The target is bacteriophage lambda head decoration protein D.

Target sequence: MDLTLTKESYGGSKLSWLGSRHGVDNARTVTIDRSKLATATVTAGIIPAGTPLAKAGTKVAPYTAAEGEVFVGFLLTDQAVKGGGGDIVAPLIDHGRVIVAKLPVAFTAPTNATSFVFV

Starting nanobody, numbered sequentially along the chain: EVQLVESGGGVVQPGGSLRLSCAASGFSISGKSLYWYRQAAGIERELIASIDKDLNTNYVDSVKGRFTISRDNSENTMYLQMNSLRAEDTGLYYCATIYSTEEEVSVVWGQGTLVTVSS

Folding the sequences together gives this model.
């Protein structure tokens, strides 16, 4: 066993796609419906910070801009997707300024009303 | 320097208990949502518990009823009481919060504290 602490993310992870500080201190926690994750996401084992999220009943799921989806916000931290695991608890930002070009995935602005400014 | 430092990890038998602490320095935890994550070998960090400024808590299903997150704003410290520990609870436990300046927003992580549950 390594006798030293080897954690490389000590100190911080930058959220470069956020263009404002509003709403980050008391971000709300949501449940991601694991059954709604694409096979590729489950195989990758991670949902990256900045993933847009849509309403899925009382839970959320990745937003794909499909007809009828209701966008709710963005994931604030990378989240593990375990094989055989259950739903994923995750922090969500639901308002603020977002720099679309810096998001980790392509993002099509939603048609529903939002509390975001997309730049 | 903004810093989170975890402590209280160790080796424990199944069914045992541990209490983890997360001490913040360089900023106040008041008004912030705080998070506990764990990381098992070979997978990404999983959020397991959150607590907001109003003491609302959320837990991933695998720890509900066994783990309790709490905070003491006067001591600038967050805690995780872990009861009825199981082998699958083995991993590195990190505390985290969202920290912002006028220039950037980031996730601040501690270095992690190791919990090993084995007979």
């Amino acid at each position: 066993m390594d006798l030293t602490l080897t954690k490389e993310s000590y100190g911080g992870s930058k959220l470069s796609w956020l263009g404002s500080r509003h709403g980050v201190d008391n971000a709300r926690t949501v449940t991601i419906d694991r059954s709604k994750l694409a096979t590729a996401t489950v195989t990758a084992g991670i949902i990256p910070a900045g993933t847009p999220l849509a309403k899925a009943g009382t839970k959320v799921a990745p937003y794909t801009a499909a007809e009828g989806e209701v966008f709710v916000g963005f994931l604030l931290t990378d989240q593990a997707v375990k094989g055989g695991g259950g739903d994923i608890v995750a922090p969500l930002i639901d308002h603020g300024r977002v720099i679309v070009a810096k998001l980790p995935v392509a993002f099509t602005a939603p048609t529903n009303a939002t509390s975001f400014v997309f730049v | 320097e903004v810093q989170l430092v975890e402590s209280g990890g160790g080796v424990v038998q199944p069914g045992g208990s541990l209490r983890l602490s997360c001490a913040a320095s360089g900023f106040s935890i008041s008004g912030k949502s705080l998070y506990w994550y764990r990381q098992a070998a070979g997978i990404e960090r999983e959020l397991i518990a959150s607590i907001d400024k109003d003491l609302n808590t959320n837990y991933v299903d695998s720890v509900k009823g066994r783990f309790t997150i709490s905070r003491d704003n006067s001591e600038n410290t967050m805690y995780l009481q872990m009861n009825s520990l199981r082998a699958e609870d083995t991993g590195l436990y990190y505390c985290a919060t969202i920290y912002s300046t006028e220039e950037e927003v980031s996730v601040v992580w501690g270095q992690g504290t190791l919990v090993t549950v084995s007979s």

All structures and changes in binding here are computed predictions, with no measurement to confirm them.

## Trial 1: Position 100

We begin in the binder's CDR3 loop with S to F at position 100, where serine rests against the target's R21. Predicted affinity decreases sharply. The variant cannot be placed on the target reliably, so we can only suspect that the ring lacks room. The starting design remains our parent sequence, the one we build on.

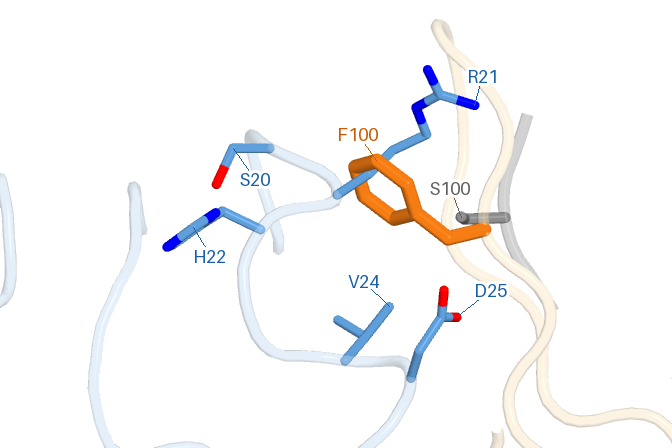
S to F at position 100, overlaid on the parent's pose near target R21 and V24, with the old side chain gray, the new orange and the target blue. These views use one predicted model apiece and draw its polar contacts as dashes; the discussion ignores those that don't recur across predictions.

## Trial 2: Positions 58 and 106

Now take two substitutions: N to V at position 58, in CDR2, and S to W at position 106, in CDR3. The asparagine lies against target T29, while the serine only grazes target S13, K14 and L15. This variant is predicted to bind more tightly and becomes the parent sequence.

Valine still meets T29, and tryptophan spreads over target K7, G12, S13 and K14, although binder S33 loses hydrogen bonds. The added packing plausibly helps, but we cannot divide the credit.

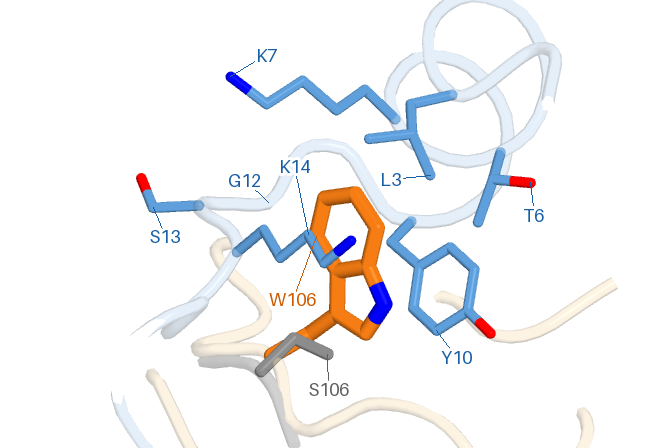
S to W at position 106, beside target K7, G12, S13 and K14.

## Trial 3: Positions 31 and 105

Next come G to Q at position 31, in CDR1, and V to D at position 105, in CDR3. The glycine hardly reaches target D25; the valine sits against target L15, L18 and R21. The pair is predicted to be very damaging and is dropped.

Glutamine makes little contact. Aspartate keeps the backbone hydrogen bond to L15 but loses L18. Putting a charge among leucines is probably costly, though the glutamine may contribute.

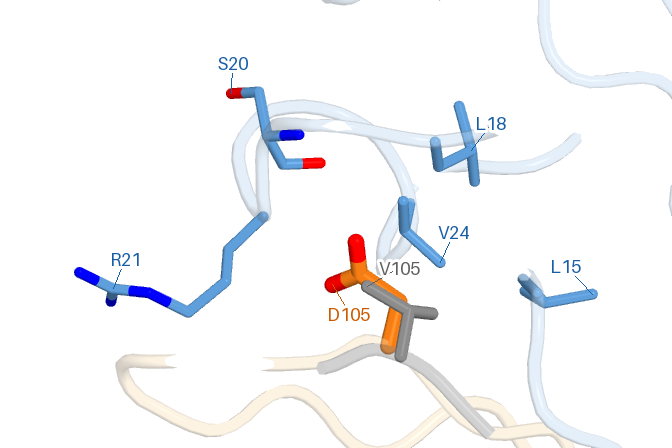
V to D at position 105, among target L15, L18 and R21.

## Trial 4: Position 105

What about V to G at position 105, removing the side chain that meets those leucines and R21? The variant is predicted to bind more weakly, so valine stays. The backbone bond survives while the packing disappears, which suggests that the nonpolar side chain matters in its own right.

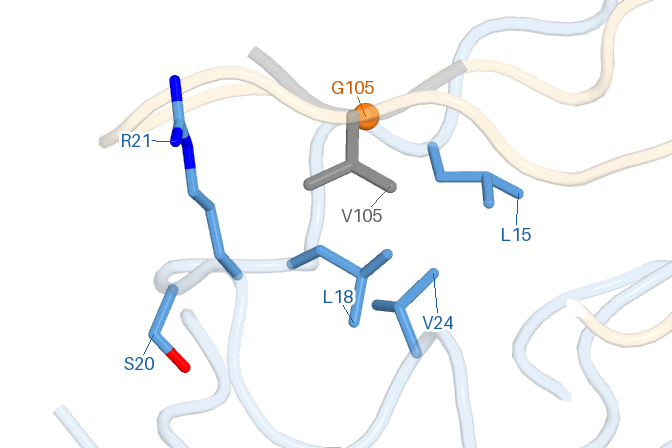
V to G at position 105, with target L15, L18 and R21.

## Trial 5: Positions 100 and 107

Here S to G at position 100 accompanies V to Y at position 107. The serine touches target R21; the valine contacts target L15 and T77 and pairs its backbone with target S13. Predicted affinity decreases greatly, and neither is kept.

Glycine nearly loses R21, while tyrosine retains S13 and T77 but gives up L15. A looser CDR3, an oversized ring or both could be responsible.

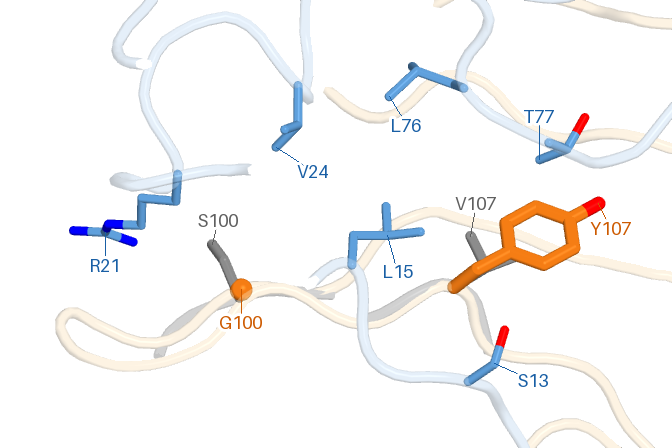
V to Y at position 107 and S to G at position 100, near target L15, R21 and T77.

## Trial 6: Positions 100 and 104

Still in CDR3, we have S to M at position 100, beside target R21, and E to Y at position 104, where glutamate forms a salt bridge with target K14. The combination is predicted to bind worse, leaving the parent sequence unchanged.

Methionine touches R21 and also target V24. Tyrosine lies against K14 but cannot pair with its charge. That loss may outweigh the added packing, though neither substitution is tested alone.

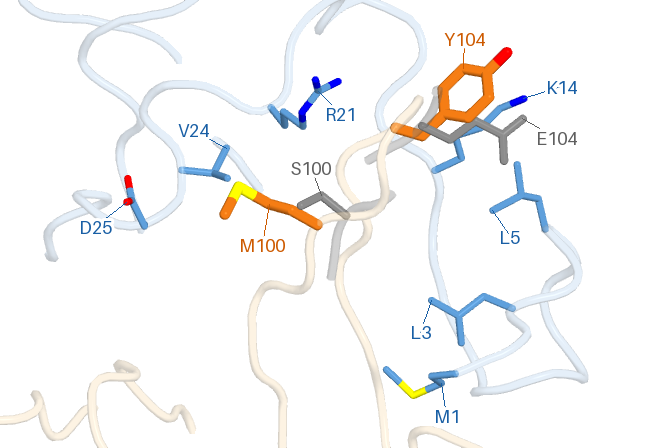
S to M at position 100 and E to Y at position 104, near target K14, R21 and V24.

## Trial 7: Position 105

Consider V to I at position 105, again facing target L15, L18 and R21. Predicted affinity increases, and we carry isoleucine forward.

It preserves valine's contacts and adds target S20, while binder S33 and S100 gain hydrogen bonds. One extra carbon seems to fill this site more fully, consistent with the poorer predictions for the glycine and aspartate variants.

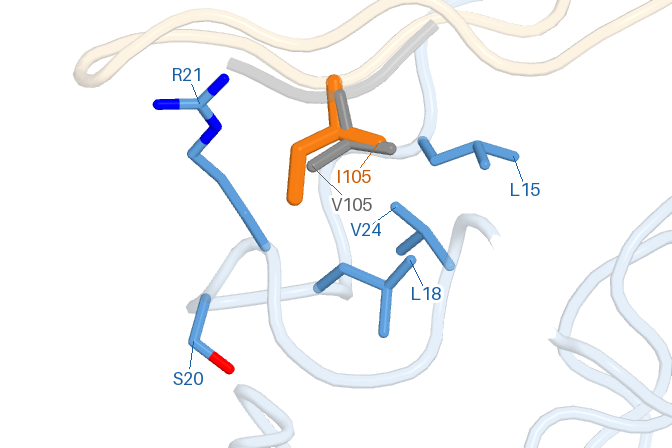
V to I at position 105, among target L15, L18, S20 and R21.

## Trial 8: Position 102

E to D at position 102 shortens a CDR3 side chain that only brushes target R21. The substitution is predicted to be tolerated, with essentially no change, and is not retained. Aspartate forms a salt bridge with R21, but binder E104 loses its bridge to target K14, so perhaps the two cancel.

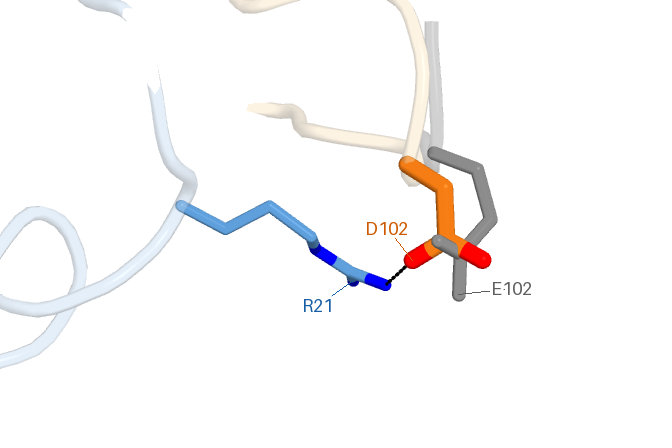
E to D at position 102, beside target R21.

## Trial 9: Position 106

W to I at position 106 replaces the ring covering target K7 and the strand from G12 to K14. This variant is predicted to bind more weakly, so tryptophan stays.

Isoleucine holds only K7, and binder W109 loses a backbone hydrogen bond to target G11. A broad, flat ring apparently covers this strand in a way that a branched side chain cannot.

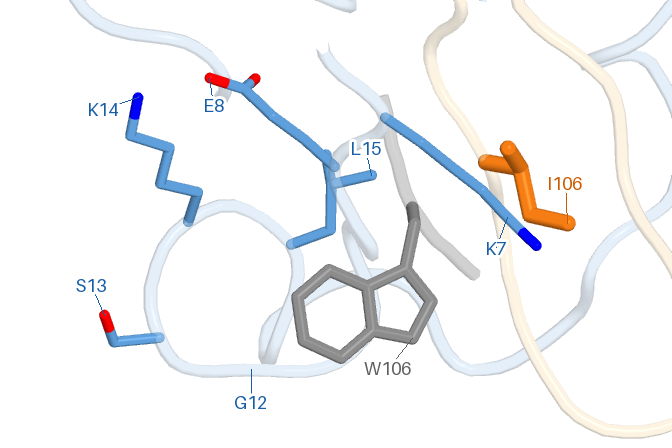
W to I at position 106, near target K7, G12, S13 and K14.

## Trial 10: Position 35

Over in CDR1, Y to D at position 35 changes a residue resting on target P91. The prediction is much weaker binding, and we keep tyrosine.

Aspartate scarcely reaches the proline, and binder S33 loses its hydrogen bonds to target D25. Aromatic rings sit well against proline, and a short, charged group is probably a poor substitute.

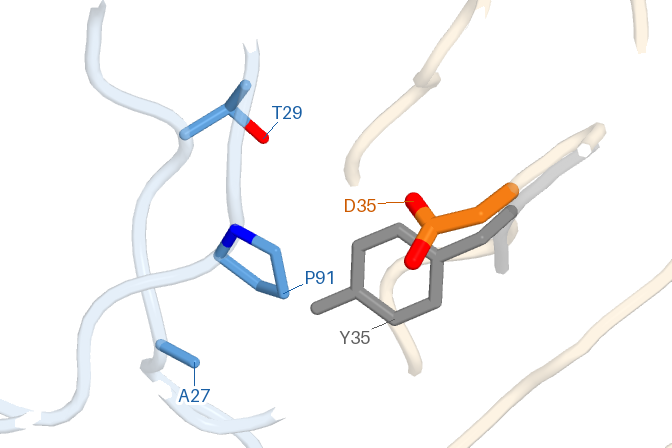
Y to D at position 35, with target A27, T29 and P91.

## Trial 11: Position 98

Back in CDR3, we have I to F at position 98, where isoleucine contacts target V24 and L76. The substitution is predicted to be advantageous and joins the parent sequence.

Phenylalanine keeps both contacts and extends to target L15, T77 and P91. This largely nonpolar patch seems to have room that isoleucine leaves unfilled.

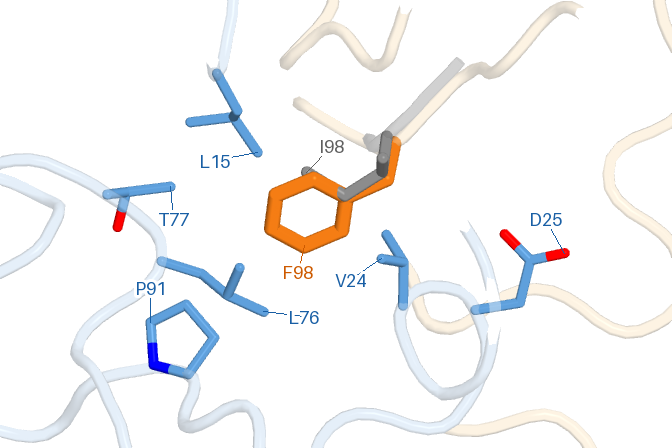
I to F at position 98, among target L15, V24, L76, T77 and P91.

## Trial 12: Position 33

S to V at position 33 alters a CDR1 residue hydrogen-bonded to the backbone of target D25. Predicted affinity stays about level, and serine remains. Valine loses those bonds and only skims target V24, D25 and A27. The contacts do not explain why this costs so little.

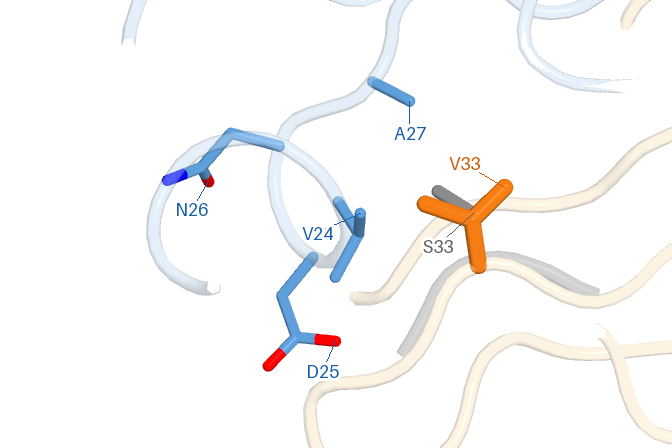
S to V at position 33, near target V24, D25 and A27.

## Trial 13: Position 98

Now take F to D at position 98, where the ring touches target L15, V24, L76, T77 and P91. The variant is predicted to bind far worse and is set aside.

Aspartate trades that whole patch for contact with target D25, and binder K32 loses its salt bridge to that residue. Lost packing and neighboring negative charges are both likely penalties.

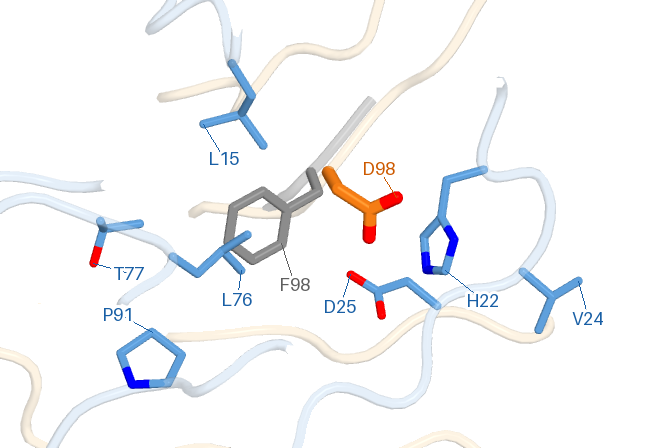
F to D at position 98, with target V24, D25, L76 and P91.

## Trial 14: Positions 98 and 106

F to I at position 98 comes with W to T at position 106. The phenylalanine occupies the patch we just saw, and the tryptophan now spans target K7, Y10 and G12 to K14. Predicted affinity decreases steeply, so both rings stay.

Isoleucine retains only target V24, and threonine only K14. Both losses probably matter, given the single substitutions at these positions.

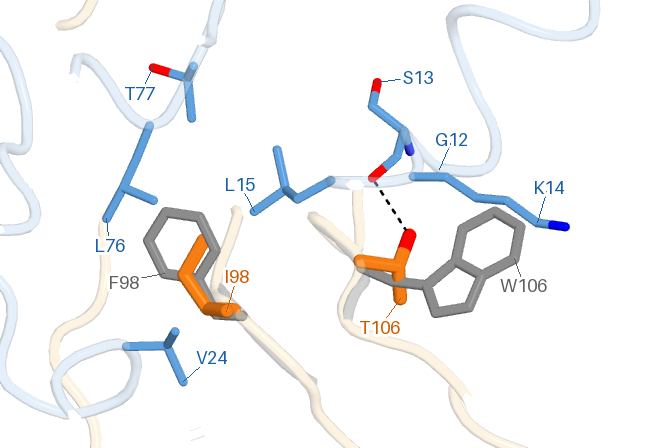
F to I at position 98 and W to T at position 106, near target K14, V24 and L76.

## Trial 15: Position 50

In CDR2, S to D at position 50 changes a residue that touches and hydrogen-bonds to target T29. This is predicted to be highly damaging, and serine is kept.

Aspartate maintains both interactions, though binder F98 loses target P91. The contacts hardly account for so large an effect; partly burying a charge may be the cost.

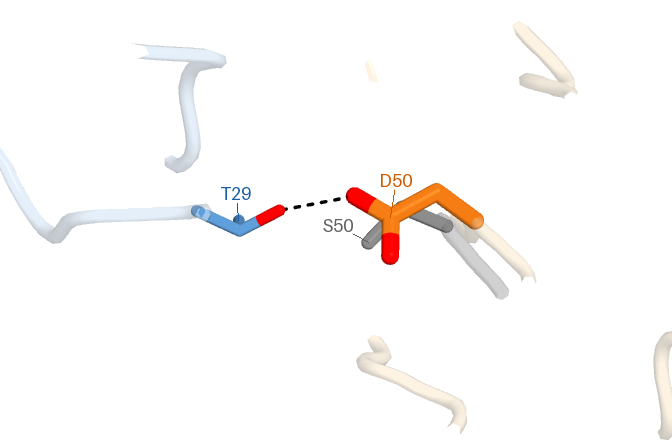
S to D at position 50, beside target T29.

## Trial 16: Position 58

V to I at position 58 enlarges another side chain lying against target T29. The variant is predicted to bind about equally well, so the parent sequence stands. Isoleucine meets the same threonine, and its extra carbon apparently finds nothing useful.

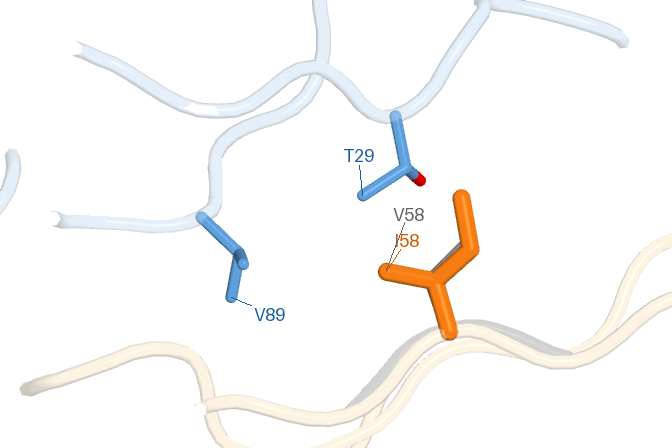
V to I at position 58, with target T29 and V89.

## The resulting design

Our best design carries N to V at position 58, I to F at position 98, V to I at position 105 and S to W at position 106. It is predicted to bind far more tightly than the start, and its interface is modelled with confidence.

Final sequence: EVQLVESGGGVVQPGGSLRLSCAASGFSISGKSLYWYRQAAGIERELIASIDKDLNTVYVDSVKGRFTISRDNSENTMYLQMNSLRAEDTGLYYCATFYSTEEEIWVVWGQGTLVTVSS

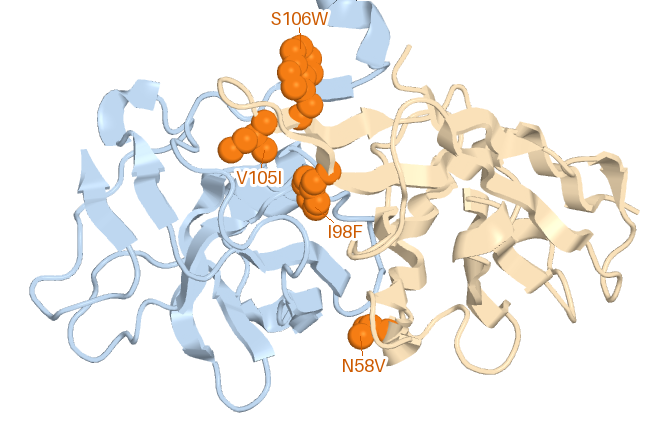
The final complex, with the target pale blue, the binder pale orange and side chains that differ from the start as orange spheres.

So what does this target want? The predictions favor close nonpolar packing from the binder's CDR3: phenylalanine at 98 against target V24 and L76, isoleucine at 105 against target L15 and L18, and tryptophan at 106 across the target's G12 to K14 strand.

They also favor keeping the binder's aromatic Y35 and small, neutral S50 and, less certainly, S100, acidic E104 and compact V107. Binder positions 33, 58 and 102 tolerate the modest changes tried. The things to avoid are smaller side chains at 98, 105 and 106, probably a bulky ring at 100, and aspartate at packed positions such as 35, 50 and 98.